Designing a nanobody against an Acidimicrobiales DUF732 protein

The target is a DUF732 domain-containing protein from Acidimicrobiales: MTFRSLVLATVLVGGVLAGCGGDDRPSDAAWSVIWDGERGLVPTEAELTAGGRDLCDELVGLYRERFDDLMPTPSEGLDDAVDAWTEQAEQIAFECPTDPEILAAEYEALRRLEAEIDAGLAAG

The starting nanobody, numbered sequentially along its chain, is: EVQLVESGGGLVQAGGSLRLSCAASGFTFSKSSMYWYRQAPGKEREWVAAIFRRGSPFYADSVKGRFTISRDNSKNTVYLQMNSLKPEDTAVYYCNVYARGGYKRRKDYWGQGTQVTVSS

This is the structural model for those sequences.
């Protein structure tokens, strides 16, 4: 709760102060707080399995509500990785796989995209 | 402004085929998942098919094996190929996207729909 409130305040300040000029991208530091908060909404494989269809249905709505806060990212290079990560998370919730091998593969793909995003932030 | 325009509906005999198209504008089509829904008279709107940004398709059980969703990013168009049509497929078919359309936040946008009627 507190962590999410700090993320919202940071985003609002950045958005409100946008002036003349083309690109209103947040700083790496400000965005990293948002990123940590929003990716934390994704349950573990064990939690998803335990929550089943009911949790998956809730997550579809939650992800649609919250993941728009990830855009814009600090750089054009991160935009595509974050879009791909968002789609992967949303696809997992939408498909809601019950086969543990499918679920594990889908989560592995999700975690690889997170690593790509984290690496992109470190390089910037 | 987001616009979705369905076409390709019509009257067809059972066992026949139709191909629906949805022409899209006002958002970044190549970065959006696209959906088909349908609504029969007196029933709630129900999901039919989805195609995710990277091309993964998903189908309702009632249409698996008979319907194929596809997309052409160069034409900003999503298609629904409907084969082996049954009277139960009779409905208004809607194209849907969850996209920004000039807003920071994504919203659901719907087309006007195209009527599909399957006679026995």
């Amino acid at each position: 709760m507190t962590f999410r409130s700090l993320v919202l305040a940071t985003v609002l300040v950045g958005g409100v102060l946008a002036g003349c000029g083309g690109d209103d991208r947040p700083s790496d530091a400000a965005w990293s707080v948002i990123w940590d908060g929003e990716r934390g909404l994704v349950p573990t494989e064990a939690e998803l399995t335990a929550g089943g269809r009911d949790l998956c249905d809730e997550l579809v709505g939650l992800y649609r509500e919250r993941f728009d806060d990830l855009m814009p990212t600090p750089s054009e290079g991160l935009d595509d990785a974050v879009d791909a990560w968002t789609e992967q998370a949303e696809q997992i919730a939408f498909e809601c796989p019950t086969d543990p091998e499918i679920l594990a593969a889908e989560y592995e793909a999700l975690r690889r995209l997170e690593a790509e995003i984290d690496a992109g932030l470190a390089a910037g | 402004e987001v616009q979705l325009v369905e076409s390709g509906g019509g009257l067809v005999q059972a066992g026949g085929s139709l191909r629906l198209s949805c022409a899209a504008s006002g958002f970044t089509f190549s970065k959006s998942s696209m959906y088909w829904y349908r609504q029969a008279p007196g029933k709630e709107r129900e999901w039919v098919a989805a195609i995710f940004r990277r091309g993964s398709p998903f189908y309702a059980d009632s249409v698996k094996g008979r319907f194929t969703i596809s997309r052409d990013n160069s034409k900003n168009t999503v298609y629904l190929q409907m084969n082996s049509l049954k009277p139960e497929d009779t409905a208004v078919y809607y194209c849907n996207v969850y996209a920004r359309g000039g807003y920071k936040r994504r919203k659901d946008y719907w087309g006007q729909g195209t009527q599909v009627t399957v006679s026995s």

All structures and changes in binding described here are computed predictions, not measurements.

What happens when the binder changes R to K at position 53, a CDR2 residue that rests against the target's D83 and holds its E87 by a salt bridge and a backbone hydrogen bond? The design is expected to be a weaker binder than the start, and the mutation is dropped. The model cannot place it reliably. Lysine keeps the charge, so arginine's broader, flat tip may matter in this setting.

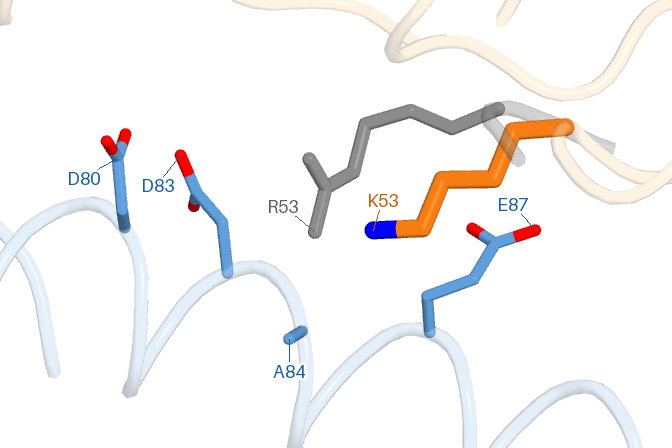
R to K at position 53, with the old side chain gray, the new one orange and target residues D80, D83, A84 and E87 blue. Dashes in these pictures mark polar contacts in a single prediction; the discussion ignores those that don't recur across predictions.

What about F to T at position 58, where the CDR2 ring lies on the target's Q91 and E95? The modelled interface improves, making this the best design so far. T58 still meets the target's E95, and the binder shifts its pose. A small polar side chain may settle more easily against this polar stretch of helix.

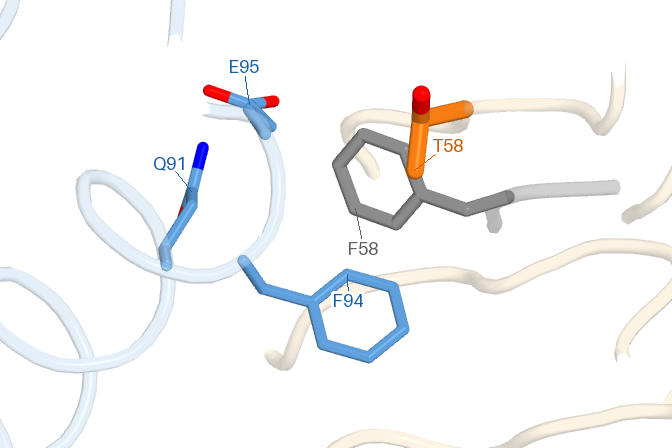
F to T at position 58, beside target residues Q91, F94 and E95.

The binder's Y35 in CDR1 and F52 in CDR2 both touch the target's F94, while R106 in CDR3 forms salt bridges with the target's D68 and E90. What follows from Y to F at position 35, F to A at 52 and R to S at 106? The design is far less likely to bind, by the model, and has no dependable pose. Losing a ring and a positive charge could each hurt, but their effects cannot be separated.

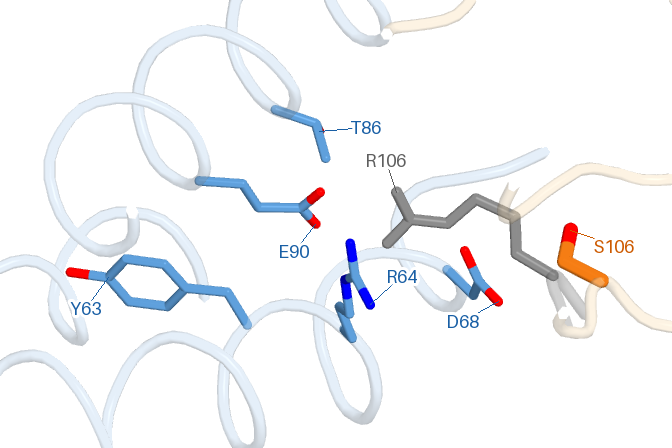
R to S at position 106, overlaid on the earlier pose near target residues D68 and E90.

In CDR1, S33 hydrogen-bonds to the target's E87 and Y35 meets its F94, while Y98 in CDR3 leans on its R64. How do S to R at position 33, Y to D at 35 and Y to T at 98 fare? Together they are predicted to diminish binding greatly, and the binder's placement becomes uncertain. Two aromatic contacts are removed, and aspartate is probably a poor neighbour for a nonpolar ring.

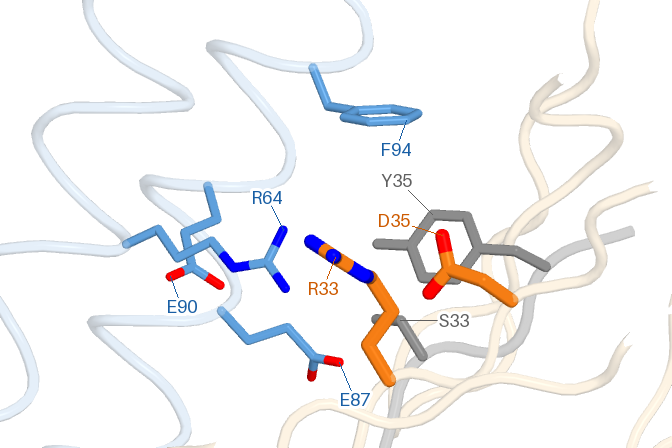
S to R at position 33 and Y to D at 35, with target residues R64, E87, E90 and F94.

What if the design takes S to P at position 33, S to Q at 56 and R to N at 106? These binder residues respectively bond to the target's E87, graze its Q91 and E95 from CDR2, and pair with its D68 and E90. The modelled interface deteriorates, leaving no trustworthy pose. Proline lacks serine's hydroxyl and asparagine cannot form salt bridges, so lost polar contacts are a plausible cause.

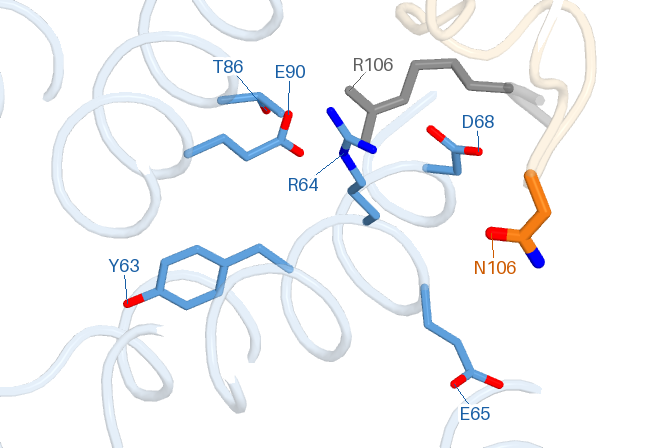
R to N at position 106, overlaid on the earlier pose near target residues D68 and E90.

What does F to P at position 52 do alone, where the ring sits against the target's Q91, F94 and E95? A much weaker binder is expected. No reliable complex emerges, but the loss belongs to this single mutation. Proline probably cannot cover the same surface, and its constrained backbone may also distort CDR2.

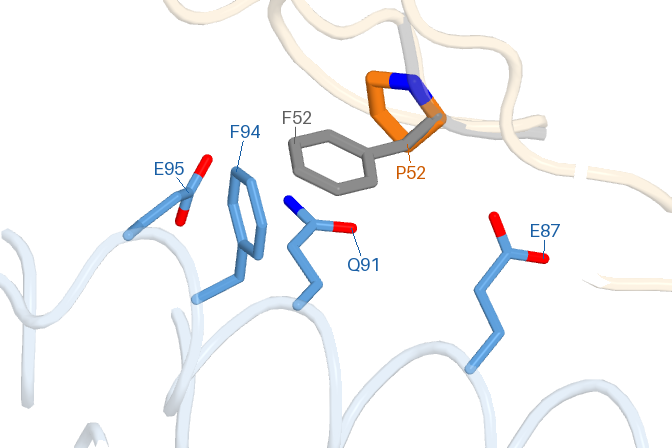
F to P at position 52, overlaid on the earlier pose with target residues E87, Q91, F94 and E95.

The binder's S32 in CDR1 has no lasting contact with the target, so what comes of S to D at position 32? It is predicted to diminish binding. D32 makes no steady contact either, while the binder's R54 gains a hydrogen bond to the target's Q88 and its R105 meets the target's D68. These contacts do not explain the loss, though added negative charge may be unwelcome near so acidic a target.

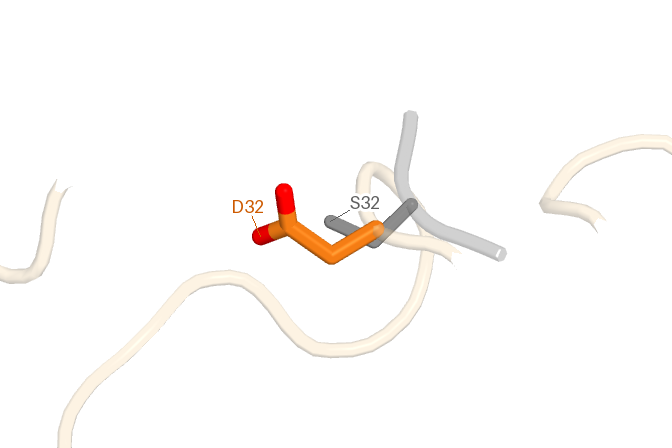
S to D at position 32, with no target residue close enough to be drawn.

How does the design respond to S to N at position 56, T to I at 58 and Y to W at 103? Beforehand, S56 brushes the target's Q91 and E95, T58 rests on that same E95, and Y103 in CDR3 has no steady partner. Predicted binding is essentially unchanged, and the mutations are not kept. I58 additionally reaches the target's F94, N56 skims its Q91, and W103 stays unengaged. The extra nonpolar contact brings no evident net benefit.

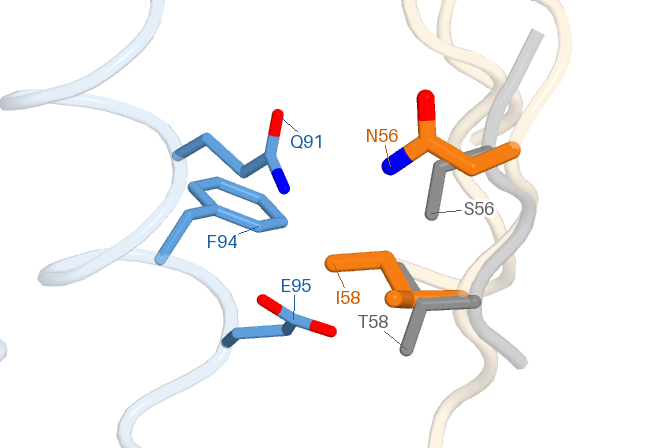
T to I at position 58 and S to N at 56, with target residues Q91, F94 and E95.

What about Y to R at position 35, Y to F at 98 and R to D at 106, whose old side chains meet the target's F94, its R64, and its D68 and E90, respectively? The modelled interface deteriorates sharply, with no convincing pose. Aspartate at 106 would face acids that arginine attracts, and position 35 would put a charge beside a nonpolar ring. Either could contribute.

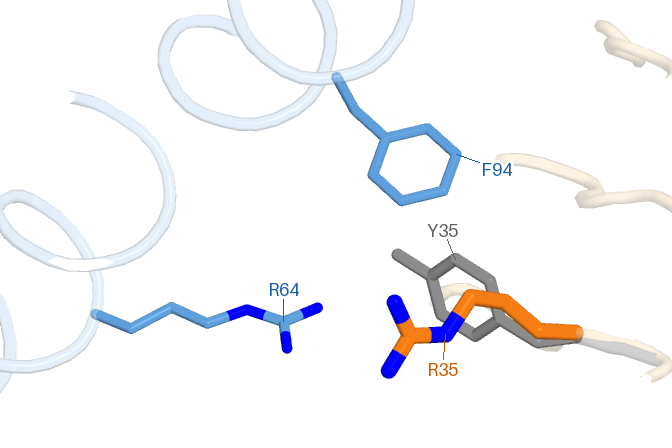
Y to R at position 35, overlaid on the earlier pose with target residues R64 and F94.

In the best design so far, R53 touches the target's A84 and pairs with its E87, P57 in CDR2 has no steady contact, and R106 bridges the target's D68 and E90. What results from R to K at position 53, P to I at 57 and R to K at 106? This design is expected to be a far stronger binder, and all three mutations carry forward.

The pose shifts. K53 now pairs with the target's D83, I57 has no steady partner, and K106 keeps its packing and backbone hydrogen bond to the target's D68 without the salt bridges. The binder's R54 gains salt bridges to the target's D80 and D83, while its K31 lets go of that D80. Better charge pairing along CDR2 may explain the gain, but no single mutation earns the credit. Since K53 alone is unfavourable in the starting design, its effect appears to depend on the other changes.

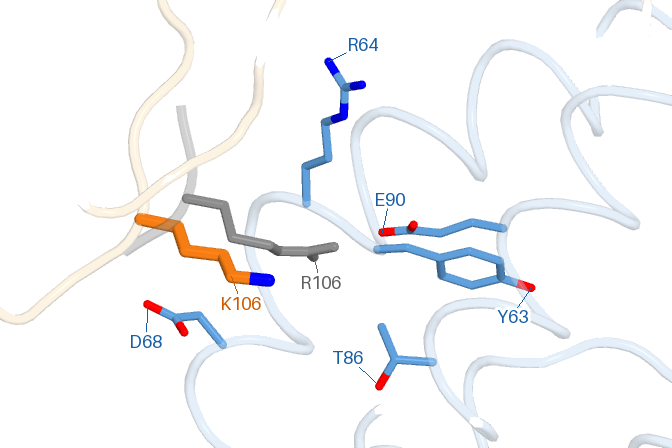
R to K at position 106, with target residues Y63, R64, D68, T86 and E90.

Now the binder's S33 grazes the target's E87, S56 hydrogen-bonds to the target's Q91, and Y98 lies on the target's R64 and bonds to its backbone. What do S to E at position 33, S to V at 56 and Y to F at 98 bring? By the model, the design is less likely to bind. V56 and F98 touch the same partners without those hydrogen bonds, and E33 sits near the target's like-charged E87 and E90. Elsewhere, K53 gains a backbone hydrogen bond to the target's E87, but R54 loses its salt bridge to the target's D80 and N96 its hydrogen bond to the target's R64. Repulsion and lost polar bonds probably combine.

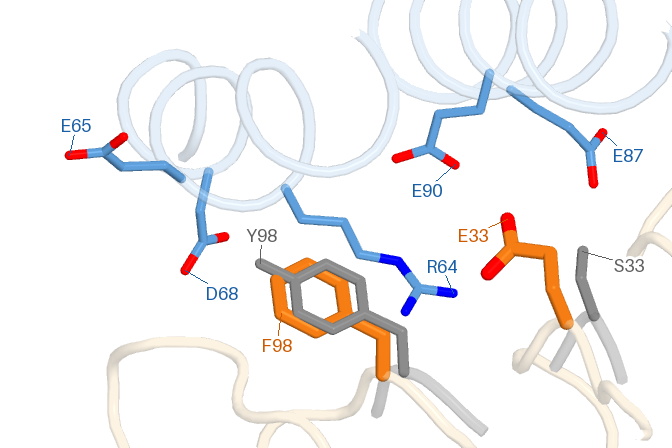
Y to F at position 98 and S to E at 33, with target residues R64, E87 and E90.

What happens with S to G at position 56, Y to R at 98 and R to G at 100? The first two bond to the target's Q91 and R64, and R100 in CDR3 forms a salt bridge with the target's D68. The combination is predicted to boost binding and becomes the best design so far. R98 takes over that salt bridge as G100 disengages, and it keeps the packing and hydrogen bond to the backbone of the target's R64 despite their like charges. G56 only brushes the target's Q91, and the binder's N96 loses its bond to the target's R64. One arginine may be doing the work of two residues, although the glycines could also help the loops settle.

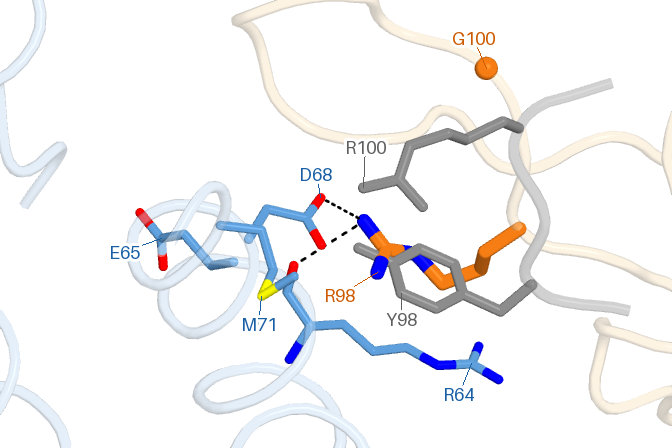
Y to R at position 98 and R to G at 100, with target residues R64, E65, D68 and M71.

The binder's K53 pairs with the target's D83, G55 in CDR2 skims the target's E87, and Y103 has no steady contact. How do K to R at position 53, G to L at 55 and Y to S at 103 fare? The modelled interface deteriorates greatly. R53 keeps the salt bridge, and neither L55 nor S103 engages. The binder's N96 regains its bond to the target's R64, while R105 loses one to the backbone of the target's E65. These modest changes hardly explain so large a loss, though CDR2 may need glycine's flexibility at 55.

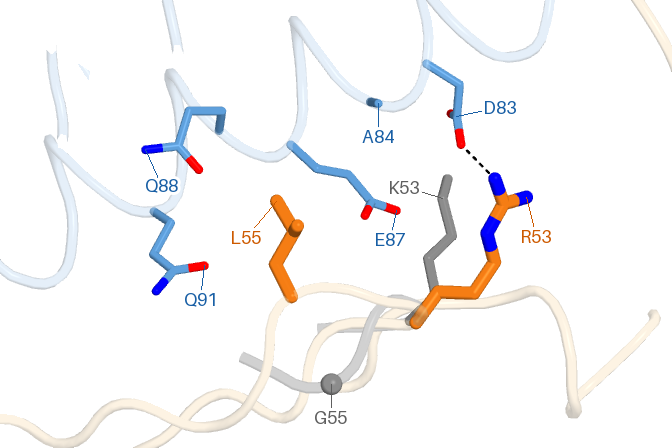
K to R at position 53 and G to L at 55, with target residues D83, A84, E87, Q88 and Q91.

What of Y to R at position 35, G to M at 56 and R to Q at 98, which respectively rest on the target's F94, graze its Q91, and hold its R64 and D68? The result is expected to be a much weaker binder and cannot be placed with confidence. Glutamine gives up a salt bridge, methionine adds bulk and an aromatic contact disappears, so several causes are possible.

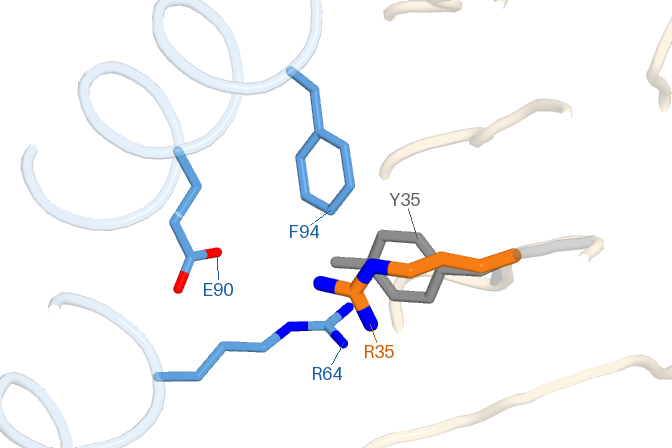
Y to R at position 35, overlaid on the earlier pose with target residues R64, E90 and F94.

And what does Y to R at position 35 do by itself, replacing the ring that meets the target's F94? It is predicted to diminish binding severely, again without a reliable pose. This mutation is therefore enough for a large loss, probably because a flexible, charged side chain cannot reproduce the packing of two rings.

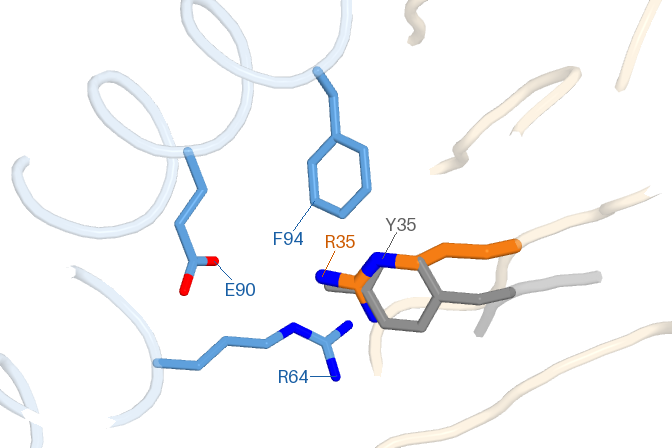
Y to R at position 35, with target residues R64, E90 and F94.

What if Y to R at position 35 comes with F to Y at 52 and N to D at 96? Y35 meets the target's F94, F52 nestles among the target's E87, E90, Q91 and F94, and N96 in CDR3 lightly touches the target's R64. The model finds this design far less likely to bind, and its pose is unresolved. R35 could account for the loss, so little can be said about the other two mutations.

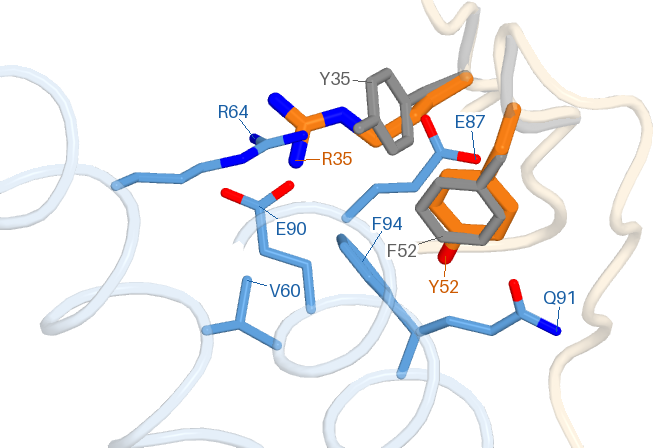
F to Y at position 52 and Y to R at 35, overlaid on the earlier pose with target residues R64, E87, E90, Q91 and F94.

The best design overall is expected to be a far stronger binder than the start. It carries R to K at position 53, S to G at 56, P to I at 57, F to T at 58, Y to R at 98, R to G at 100 and R to K at 106.

Its sequence is: EVQLVESGGGLVQAGGSLRLSCAASGFTFSKSSMYWYRQAPGKEREWVAAIFKRGGITYADSVKGRFTISRDNSKNTVYLQMNSLKPEDTAVYYCNVRAGGGYKRKKDYWGQGTQVTVSS

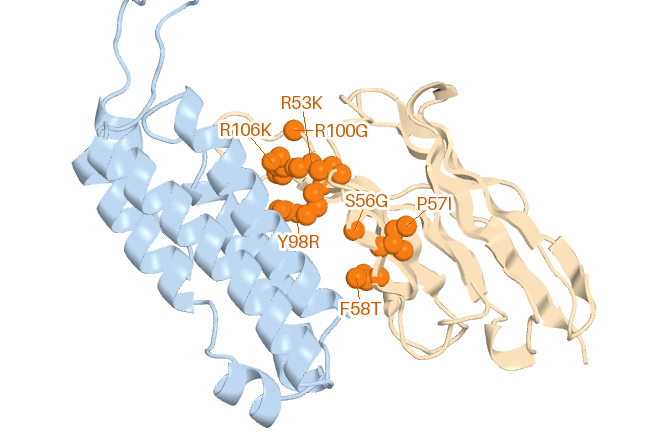
The whole final complex, with the target pale blue, the binder pale orange and side chains that differ from the start as orange spheres.

The predictions favour a binder that surrounds the target's F94 with aromatic rings, here Y35, F52 and framework W47, and offers positive charges to the acidic helices around it. In CDR2, K53 pairs with the target's D83, R54 reaches the target's D80, D83 and E87, and a small T58 suits the target's Q91 and E95. In CDR3, R98 and K106 hold the target's D68, and R105 pairs with its D69. The target's basic R64 calls for different partners, taking a salt bridge from the binder's D108 and a hydrogen bond from its Y37.

The predictions argue most directly against arginine at binder position 35, proline at 52 and aspartate at 32. With less certainty, because the mutations come in groups, they also disfavour an acid at 33, a bulky residue at 55 and loss of the positive charge at 106. Positive side chains appear to help where they can reach the target's acids while leaving the aromatic cluster intact.